Client: The target is a bacterial transcriptional regulator of the Cro/CI family.

Target sequence: MPIAVKLGVMMAERNVKSKDLAAYIGITEANLSLLKQGKVKGVRFETLEKICEFLDCEPGDILRIDRRGSSEQTD

Starting nanobody: QVQLVESGGGLVQAGASLRLSCAASGSSDLKYVRVLGWYRQAPGKQRELVAAIFRRSGDENYADSVKGRFTISRDRAKNMVYLQMNSLKPEDTAVYYCNFLTVKDKRAYFSWGQGTQVTVSS

Here is the predicted structure of the unmutated complex.
Amino acid sequence: MPIAVKLGVMMAERNVKSKDLAAYIGITEANLSLLKQGKVKGVRFETLEKICEFLDCEPGDILRIDRRGSSEQTD
Amino acid sequence: QVQLVESGGGLVQAGASLRLSCAASGSSDLKYVRVLGWYRQAPGKQRELVAAIFRRSGDENYADSVKGRFTISRDRAKNMVYLQMNSLKPEDTAVYYCNFLTVKDKRAYFSWGQGTQVTVSS
């Protein structure tokens, strides 16, 4: 998988729950869960911007090139 | 810490308008606010987001049930947040809460007001 989704890591760092993030950015908790797991084919730039404003981070903190495969995501 | 106090609730007839106000205080922590929002809770229901405004972009989100009728706004100089509620319906009856999200020292904090009652009679 070339893109690793680190949204769950950022949410844990900020102590942000899925319920709150999903509500404020206007998506369902189910869709947020799929995004956290990397089980999506993409994310809208508008959604990514709202996530980053909410969490006070950059897109690169959420989406990273996974050069070591999926095992790194389970650390 | 950020302290929030809501006002402007009341009893109105269907079709009327109300404007809710949220006064924020807490001095130095106000600069860490990222998102400002309004929630509501109707009897027997879970608290739901009504409207949110993102501090930097100014982007707004609204619940589908209020789109086109409610408008969130703010006055940064007075640390006030408003919810203009037009074309009110009985199903808008709820306690309305102001909510601020701050991110400080890499941690998010939510501040809530005590709520203001809005009752819409048919």

Consultant: Every structure and outcome here is a computed prediction of how the two proteins meet, not a measurement.

Client: Numbering sequentially along each chain, what does Ala108Gly in the binder's CDR3 do?

Consultant: It underperforms the starting design, our reference, in silico. Ala108 rests against the target's Arg14, and their backbones share a hydrogen bond. The glycine design has no reliably predicted binding mode. Glycine could still make that bond, so the likely cost is the lost methyl group or a floppier loop.

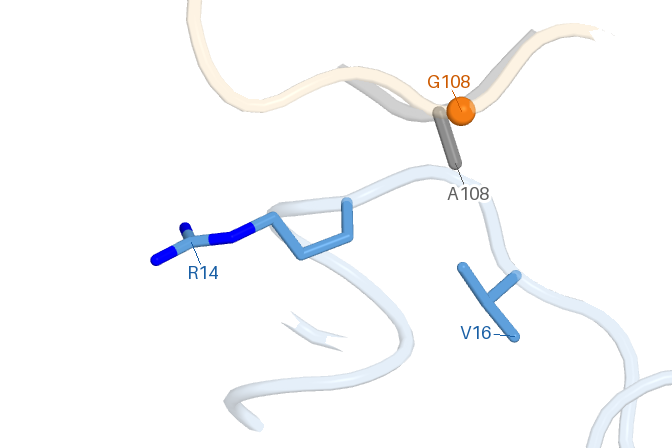
Ala108Gly beside the target's Arg14 and Val16, with the old side chain gray, the new one orange and target residues blue. These views use one predicted model apiece and draw its polar contacts as dashes; only those that persist from model to model count as bonds in the text.

Client: What about Phe54Trp in CDR2?

Consultant: In silico, this design underperforms. The binder's Phe54 lies against the target's Ile25, Lys50 and Glu53, where a flat ring can cover both a hydrophobic side chain and the carbon stems of charged ones. Tryptophan leaves the pose uncertain, perhaps because its larger ring does not fit.

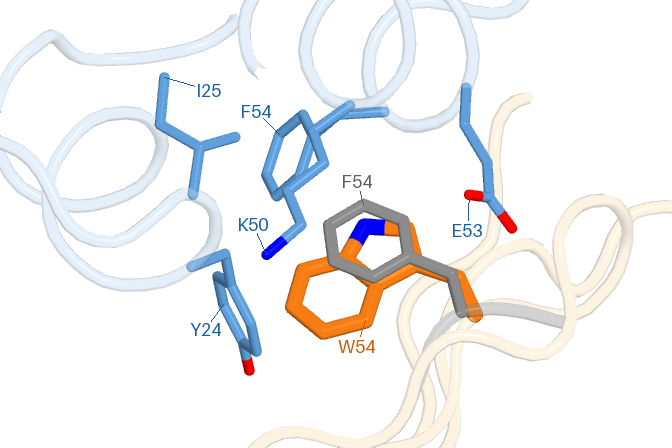
The binder's Phe54Trp with the target's Tyr24, Ile25, Lys50, Glu53 and Phe54.

Client: And Asn61Asp/Arg107Gly?

Consultant: The pair underperforms by a wide margin in silico. Asn61 in CDR2 hydrogen-bonds to the target's Lys50 and to the backbone of Tyr24 and Ile25, while Arg107 in CDR3 leans on the target's Asn15. No dependable pose emerges after the swaps. Aspartate cannot donate hydrogen bonds to backbone carbonyls as asparagine can, which is a plausible cause, but either swap could be responsible.

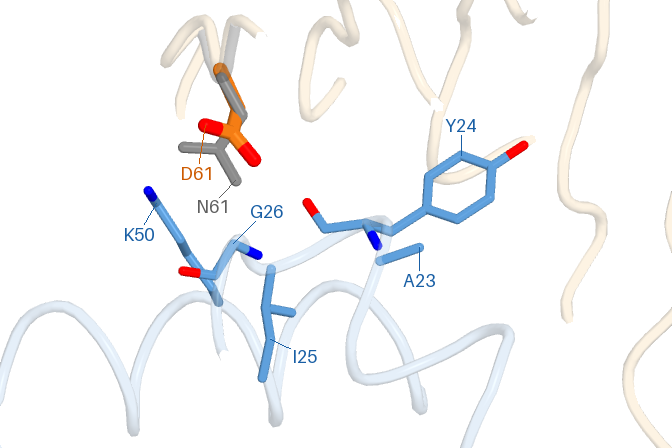
Asn61Asp, laid onto the reference pose, near the target's Ala23, Tyr24, Ile25, Gly26 and Lys50.

Client: How does Asn61Leu/Asn99Lys fare?

Consultant: It underperforms heavily in silico. Both asparagines hydrogen-bond to the target's Tyr24, Asn61 at its backbone and Asn99 from CDR3. Leucine has no polar group, and lysine is longer and charged, so neither is a close substitute. The complex cannot be placed with confidence, and I cannot divide the loss between the swaps.

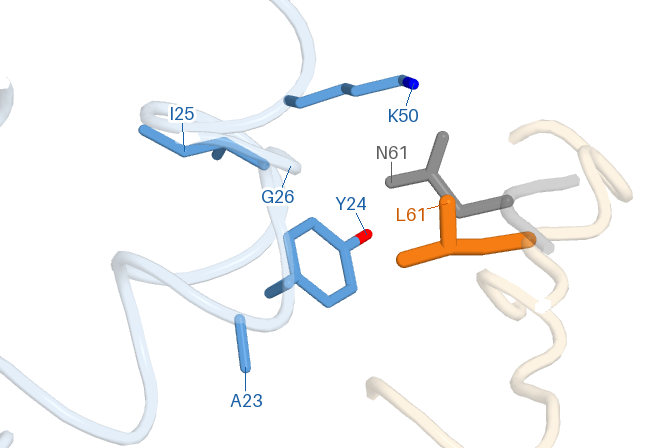
Asn61Leu with the target's Ala23, Tyr24, Ile25, Gly26 and Lys50.

Client: What happens with Asn61Trp alone?

Consultant: This design underperforms the reference severely in silico. A bulky ring replaces the amide that links the target's backbone and Lys50, and no convincing pose remains. Changing this position is therefore enough for a large loss. I infer that it needs a small group that both donates and accepts hydrogen bonds, which would fit the aspartate and leucine designs too.

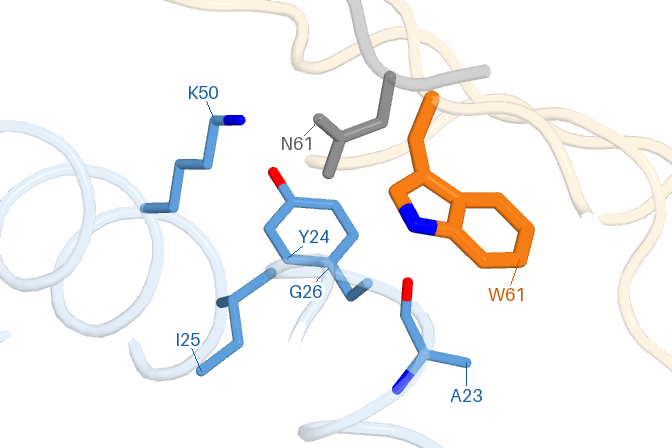
Asn61Trp shown against the target's Ala23, Tyr24, Ile25, Gly26 and Lys50.

Client: What does Leu101His in CDR3 do?

Consultant: It outperforms the reference in silico. Leu101 simply sits against the target's Phe54. Histidine keeps that contact and adds a hydrogen bond to the same residue's backbone. Its ring offers both a packing surface and polar nitrogens, which probably explains the gain, even though the binder's own Phe54 loses contact with the target's Ile25. The His101 design becomes the reference.

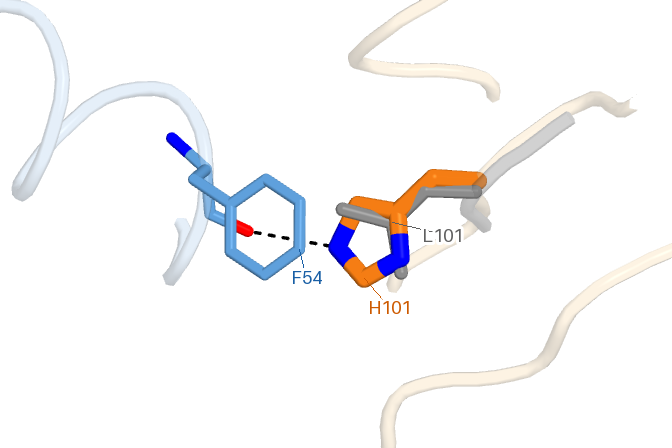
The binder's Leu101His next to the target's Phe54.

Client: On that background, what about Arg107Ile?

Consultant: The two designs perform about equally in silico. In this reference, Arg107 only grazes the target's Glu13, Arg14 and Asn15, and isoleucine just brushes Glu13 and Arg14. Such marginal contact suggests that the positive charge contributes little here. We keep Arg107.

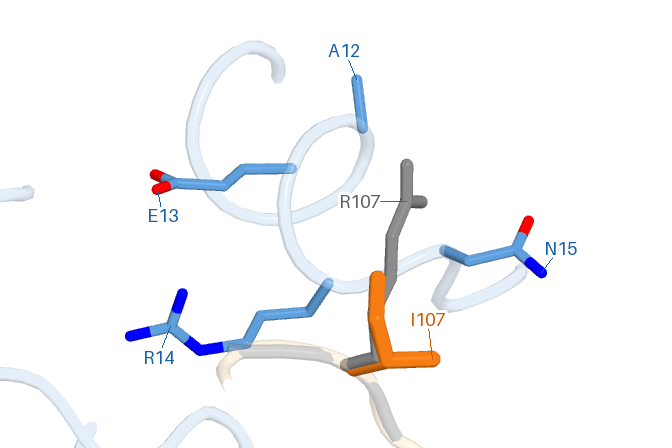
Arg107Ile near the target's Ala12, Glu13, Arg14 and Asn15.

Client: And Ser57Lys/Asn99Gly?

Consultant: In silico, it underperforms by a long way. Ser57 in CDR2 hydrogen-bonds to the target's Glu53 through both backbone and side chain, and Asn99 bonds to the target's Tyr24. With the swaps, the docking becomes unreliable. Lysine might seem a natural partner for glutamate, but it cannot copy serine's short-range geometry, and glycine removes the amide at 99 entirely. Either change could account for the loss.

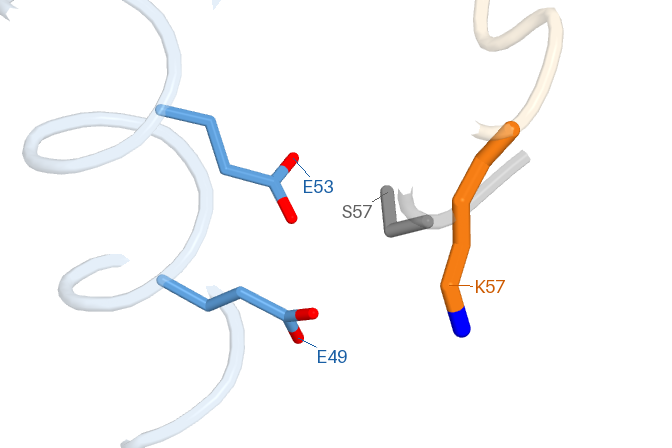
Ser57Lys with the target's Glu49 and Glu53.

Client: How about Lys106Trp in CDR3?

Consultant: The tryptophan design underperforms in silico. Lys106 makes a backbone hydrogen bond to the target's Arg14, and Trp106 retains it, so the contacts do not explain the drop. Losing the charge or adding bulk to the loop might matter, but this swap does both.

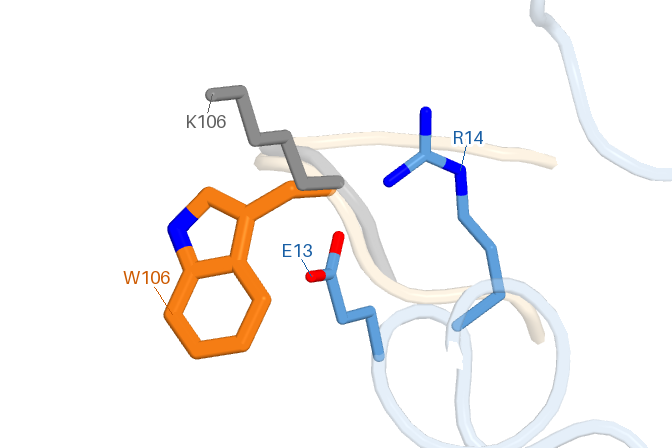
Lys106Trp beside the target's Glu13 and Arg14.

Client: What comes of Phe110Arg, also in CDR3?

Consultant: It comes out level with the reference in silico. Phe110 lies against the target's Asp20 and Tyr24, whereas arginine forms a salt bridge with Asp20. The new charge pairing may roughly compensate for the lost aromatic packing. Phe110 stays.

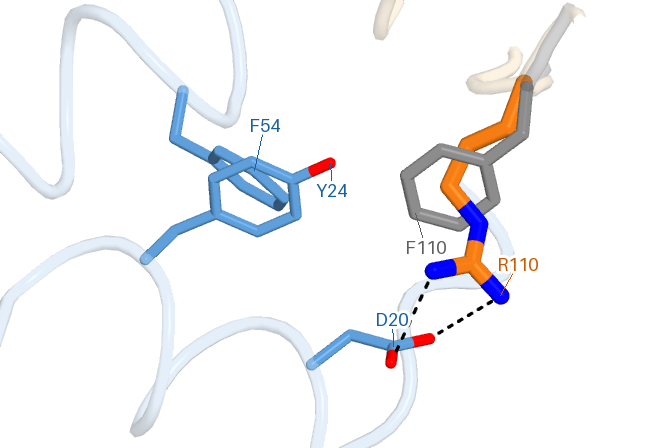
Phe110Arg with the target's Asp20, Tyr24 and Phe54.

Client: And Thr102Ile/Tyr109Ser?

Consultant: Performance in silico is essentially unchanged. Neither CDR3 position touches the target consistently, before or after. The binder's Arg107 settles against the target's Asn15, but with no evident benefit. These side chains seem to lie outside the interface, and neither swap is carried forward.

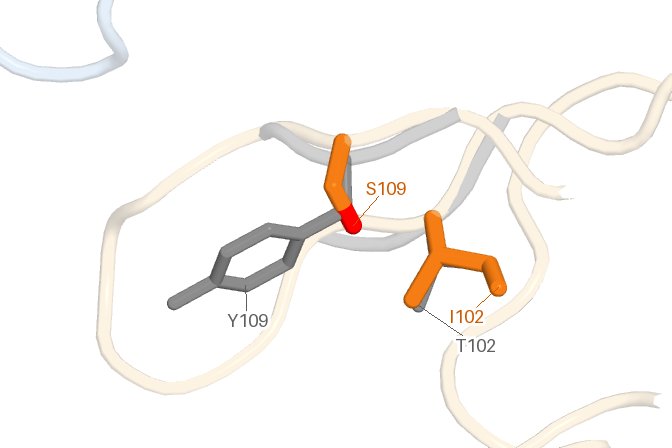
Thr102Ile/Tyr109Ser, with no target residue close enough to be drawn.

Client: What about Val103Ile/Ala108Lys?

Consultant: That combination greatly underperforms in silico. Val103 in CDR3 touches the target's Asp56, while Ala108 fits against the target's Arg14 and pairs with its backbone. The new design yields no trustworthy pose. Both swaps add bulk at existing contacts, and lysine brings a positive charge near an arginine. Together with the glycine result, this suggests that alanine suits position 108, though Ile103 may share the blame.

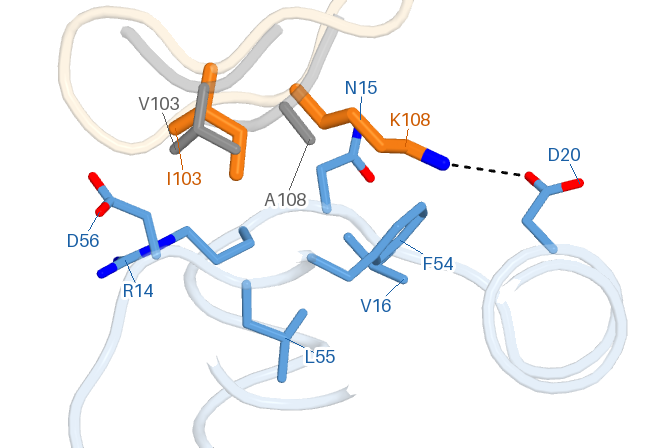
Val103Ile/Ala108Lys with the target's Arg14, Asn15, Val16, Asp20, Phe54, Leu55 and Asp56.

Client: How does Arg34Lys in CDR1 compare?

Consultant: Lysine outperforms arginine in silico. Both lie against the target's Asp56 and form a salt bridge with it, so the contacts give no clear reason for the gain. The smaller charged tip may simply fit more comfortably. Lys34 joins His101 in the reference.

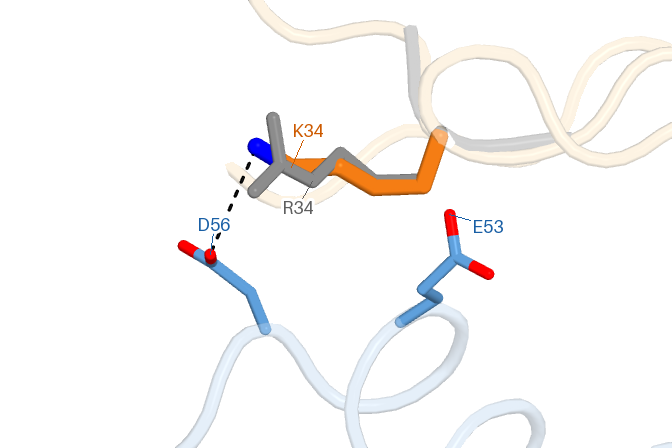
Arg34Lys near the target's Glu53 and Asp56.

Client: What does Asn99Leu do?

Consultant: It underperforms in silico. Asn99 hydrogen-bonds to the target's Tyr24, while leucine, similar in size but nonpolar, hardly reaches that residue. This swap isolates position 99 and suggests that the hydrogen bond matters. The paired designs with lysine or glycine here are consistent with that reading.

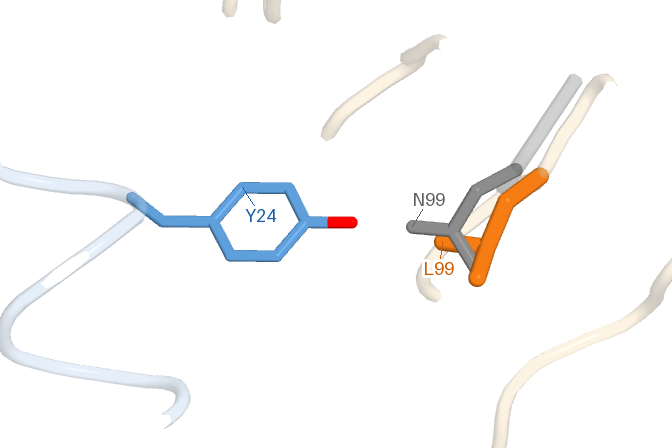
Asn99Leu beside the target's Tyr24.

Client: And Lys106Gly?

Consultant: In silico, it roughly matches the reference. The backbone hydrogen bond to the target's Arg14 survives without any side chain. The lysine's charge therefore looks dispensable, which makes bulk the likelier problem with tryptophan. Lys106 remains in place.

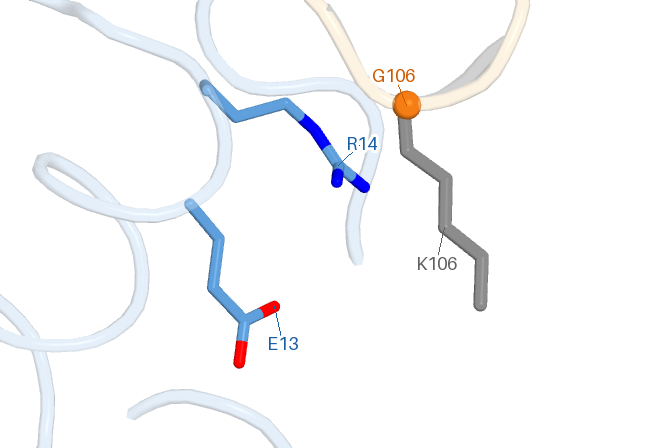
Lys106Gly with the target's Glu13 and Arg14.

Client: What about Val35Ala/Asp59Ser?

Consultant: This design outperforms the reference in silico. Val35 in CDR1 touches the target's Tyr24 and Phe54. Alanine keeps only the Tyr24 contact, and the backbone of the binder's Gly37 gains a hydrogen bond to that tyrosine. In CDR2, Asp59 rests on the target's Lys50 but sits near the like charges of Glu49 and Glu53. Serine removes that repulsion and only skims Lys50. More room for the tyrosine and less charge conflict could both help, and neither swap can be credited alone. Both are kept.

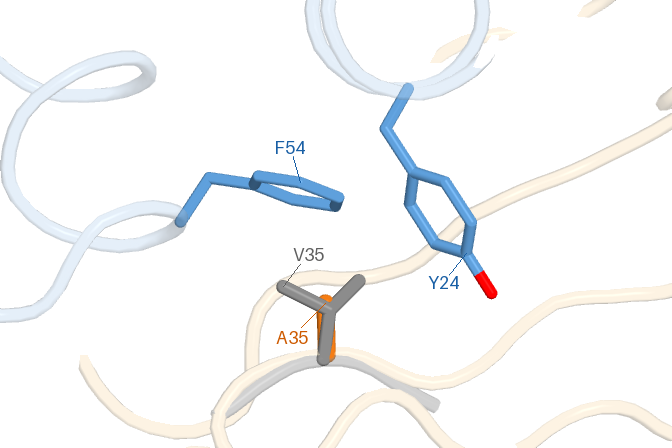
The binder's Val35Ala with the target's Tyr24 and Phe54.

Client: Which design is best overall?

Consultant: The one carrying Arg34Lys/Val35Ala/Asp59Ser/Leu101His. It outperforms the starting nanobody by a large margin in silico, and its interface is confidently predicted, although whether it really binds is unknown.

Final sequence: QVQLVESGGGLVQAGASLRLSCAASGSSDLKYVKALGWYRQAPGKQRELVAAIFRRSGSENYADSVKGRFTISRDRAKNMVYLQMNSLKPEDTAVYYCNFHTVKDKRAYFSWGQGTQVTVSS

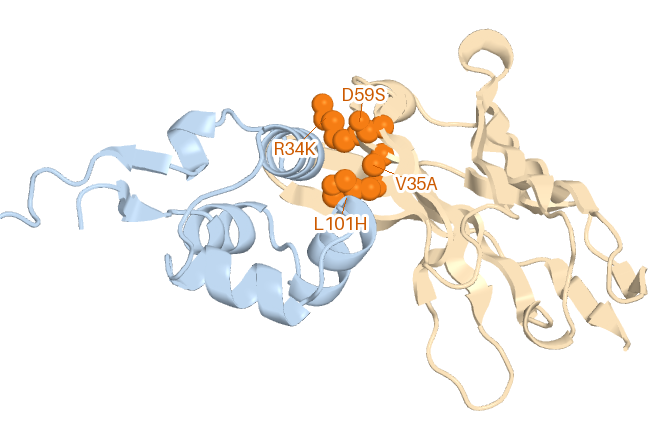
The whole final complex, with the target pale blue, the binder pale orange and the side chains that differ from the start as orange spheres.

Client: So what does this target want from a binder?

Consultant: The predictions favor a close fit around the target's Tyr24. The binder's Ala35, Ala52, Phe54 and Phe110 pack against it, along with framework residues Tyr39 and Leu49, while Gly37, Asn61 and Asn99 supply hydrogen bonds. Asparagine is favored at both 61 and 99, with Asn61 also reaching the target's Lys50.

Around the target's Glu53, Phe54 and Asp56, the favored binder has phenylalanine at 54, serine at 57 to bond with Glu53, histidine at 101 for both packing and a hydrogen bond, and lysine at 34 and valine at 103 to meet Asp56. Small alanine at 35 and neutral serine at 59 are favored as a pair. Against the target's Arg14, alanine at 108 provides packing and backbone pairing.

There appears to be more freedom at binder positions 102, 107 and 109, and both glycine at 106 and arginine at 110 are tolerated. The predictions argue against tryptophan at 54, 61 or 106, glycine at 108, giving up either key asparagine and, more tentatively, a negative charge near the target's Glu49 and Glu53.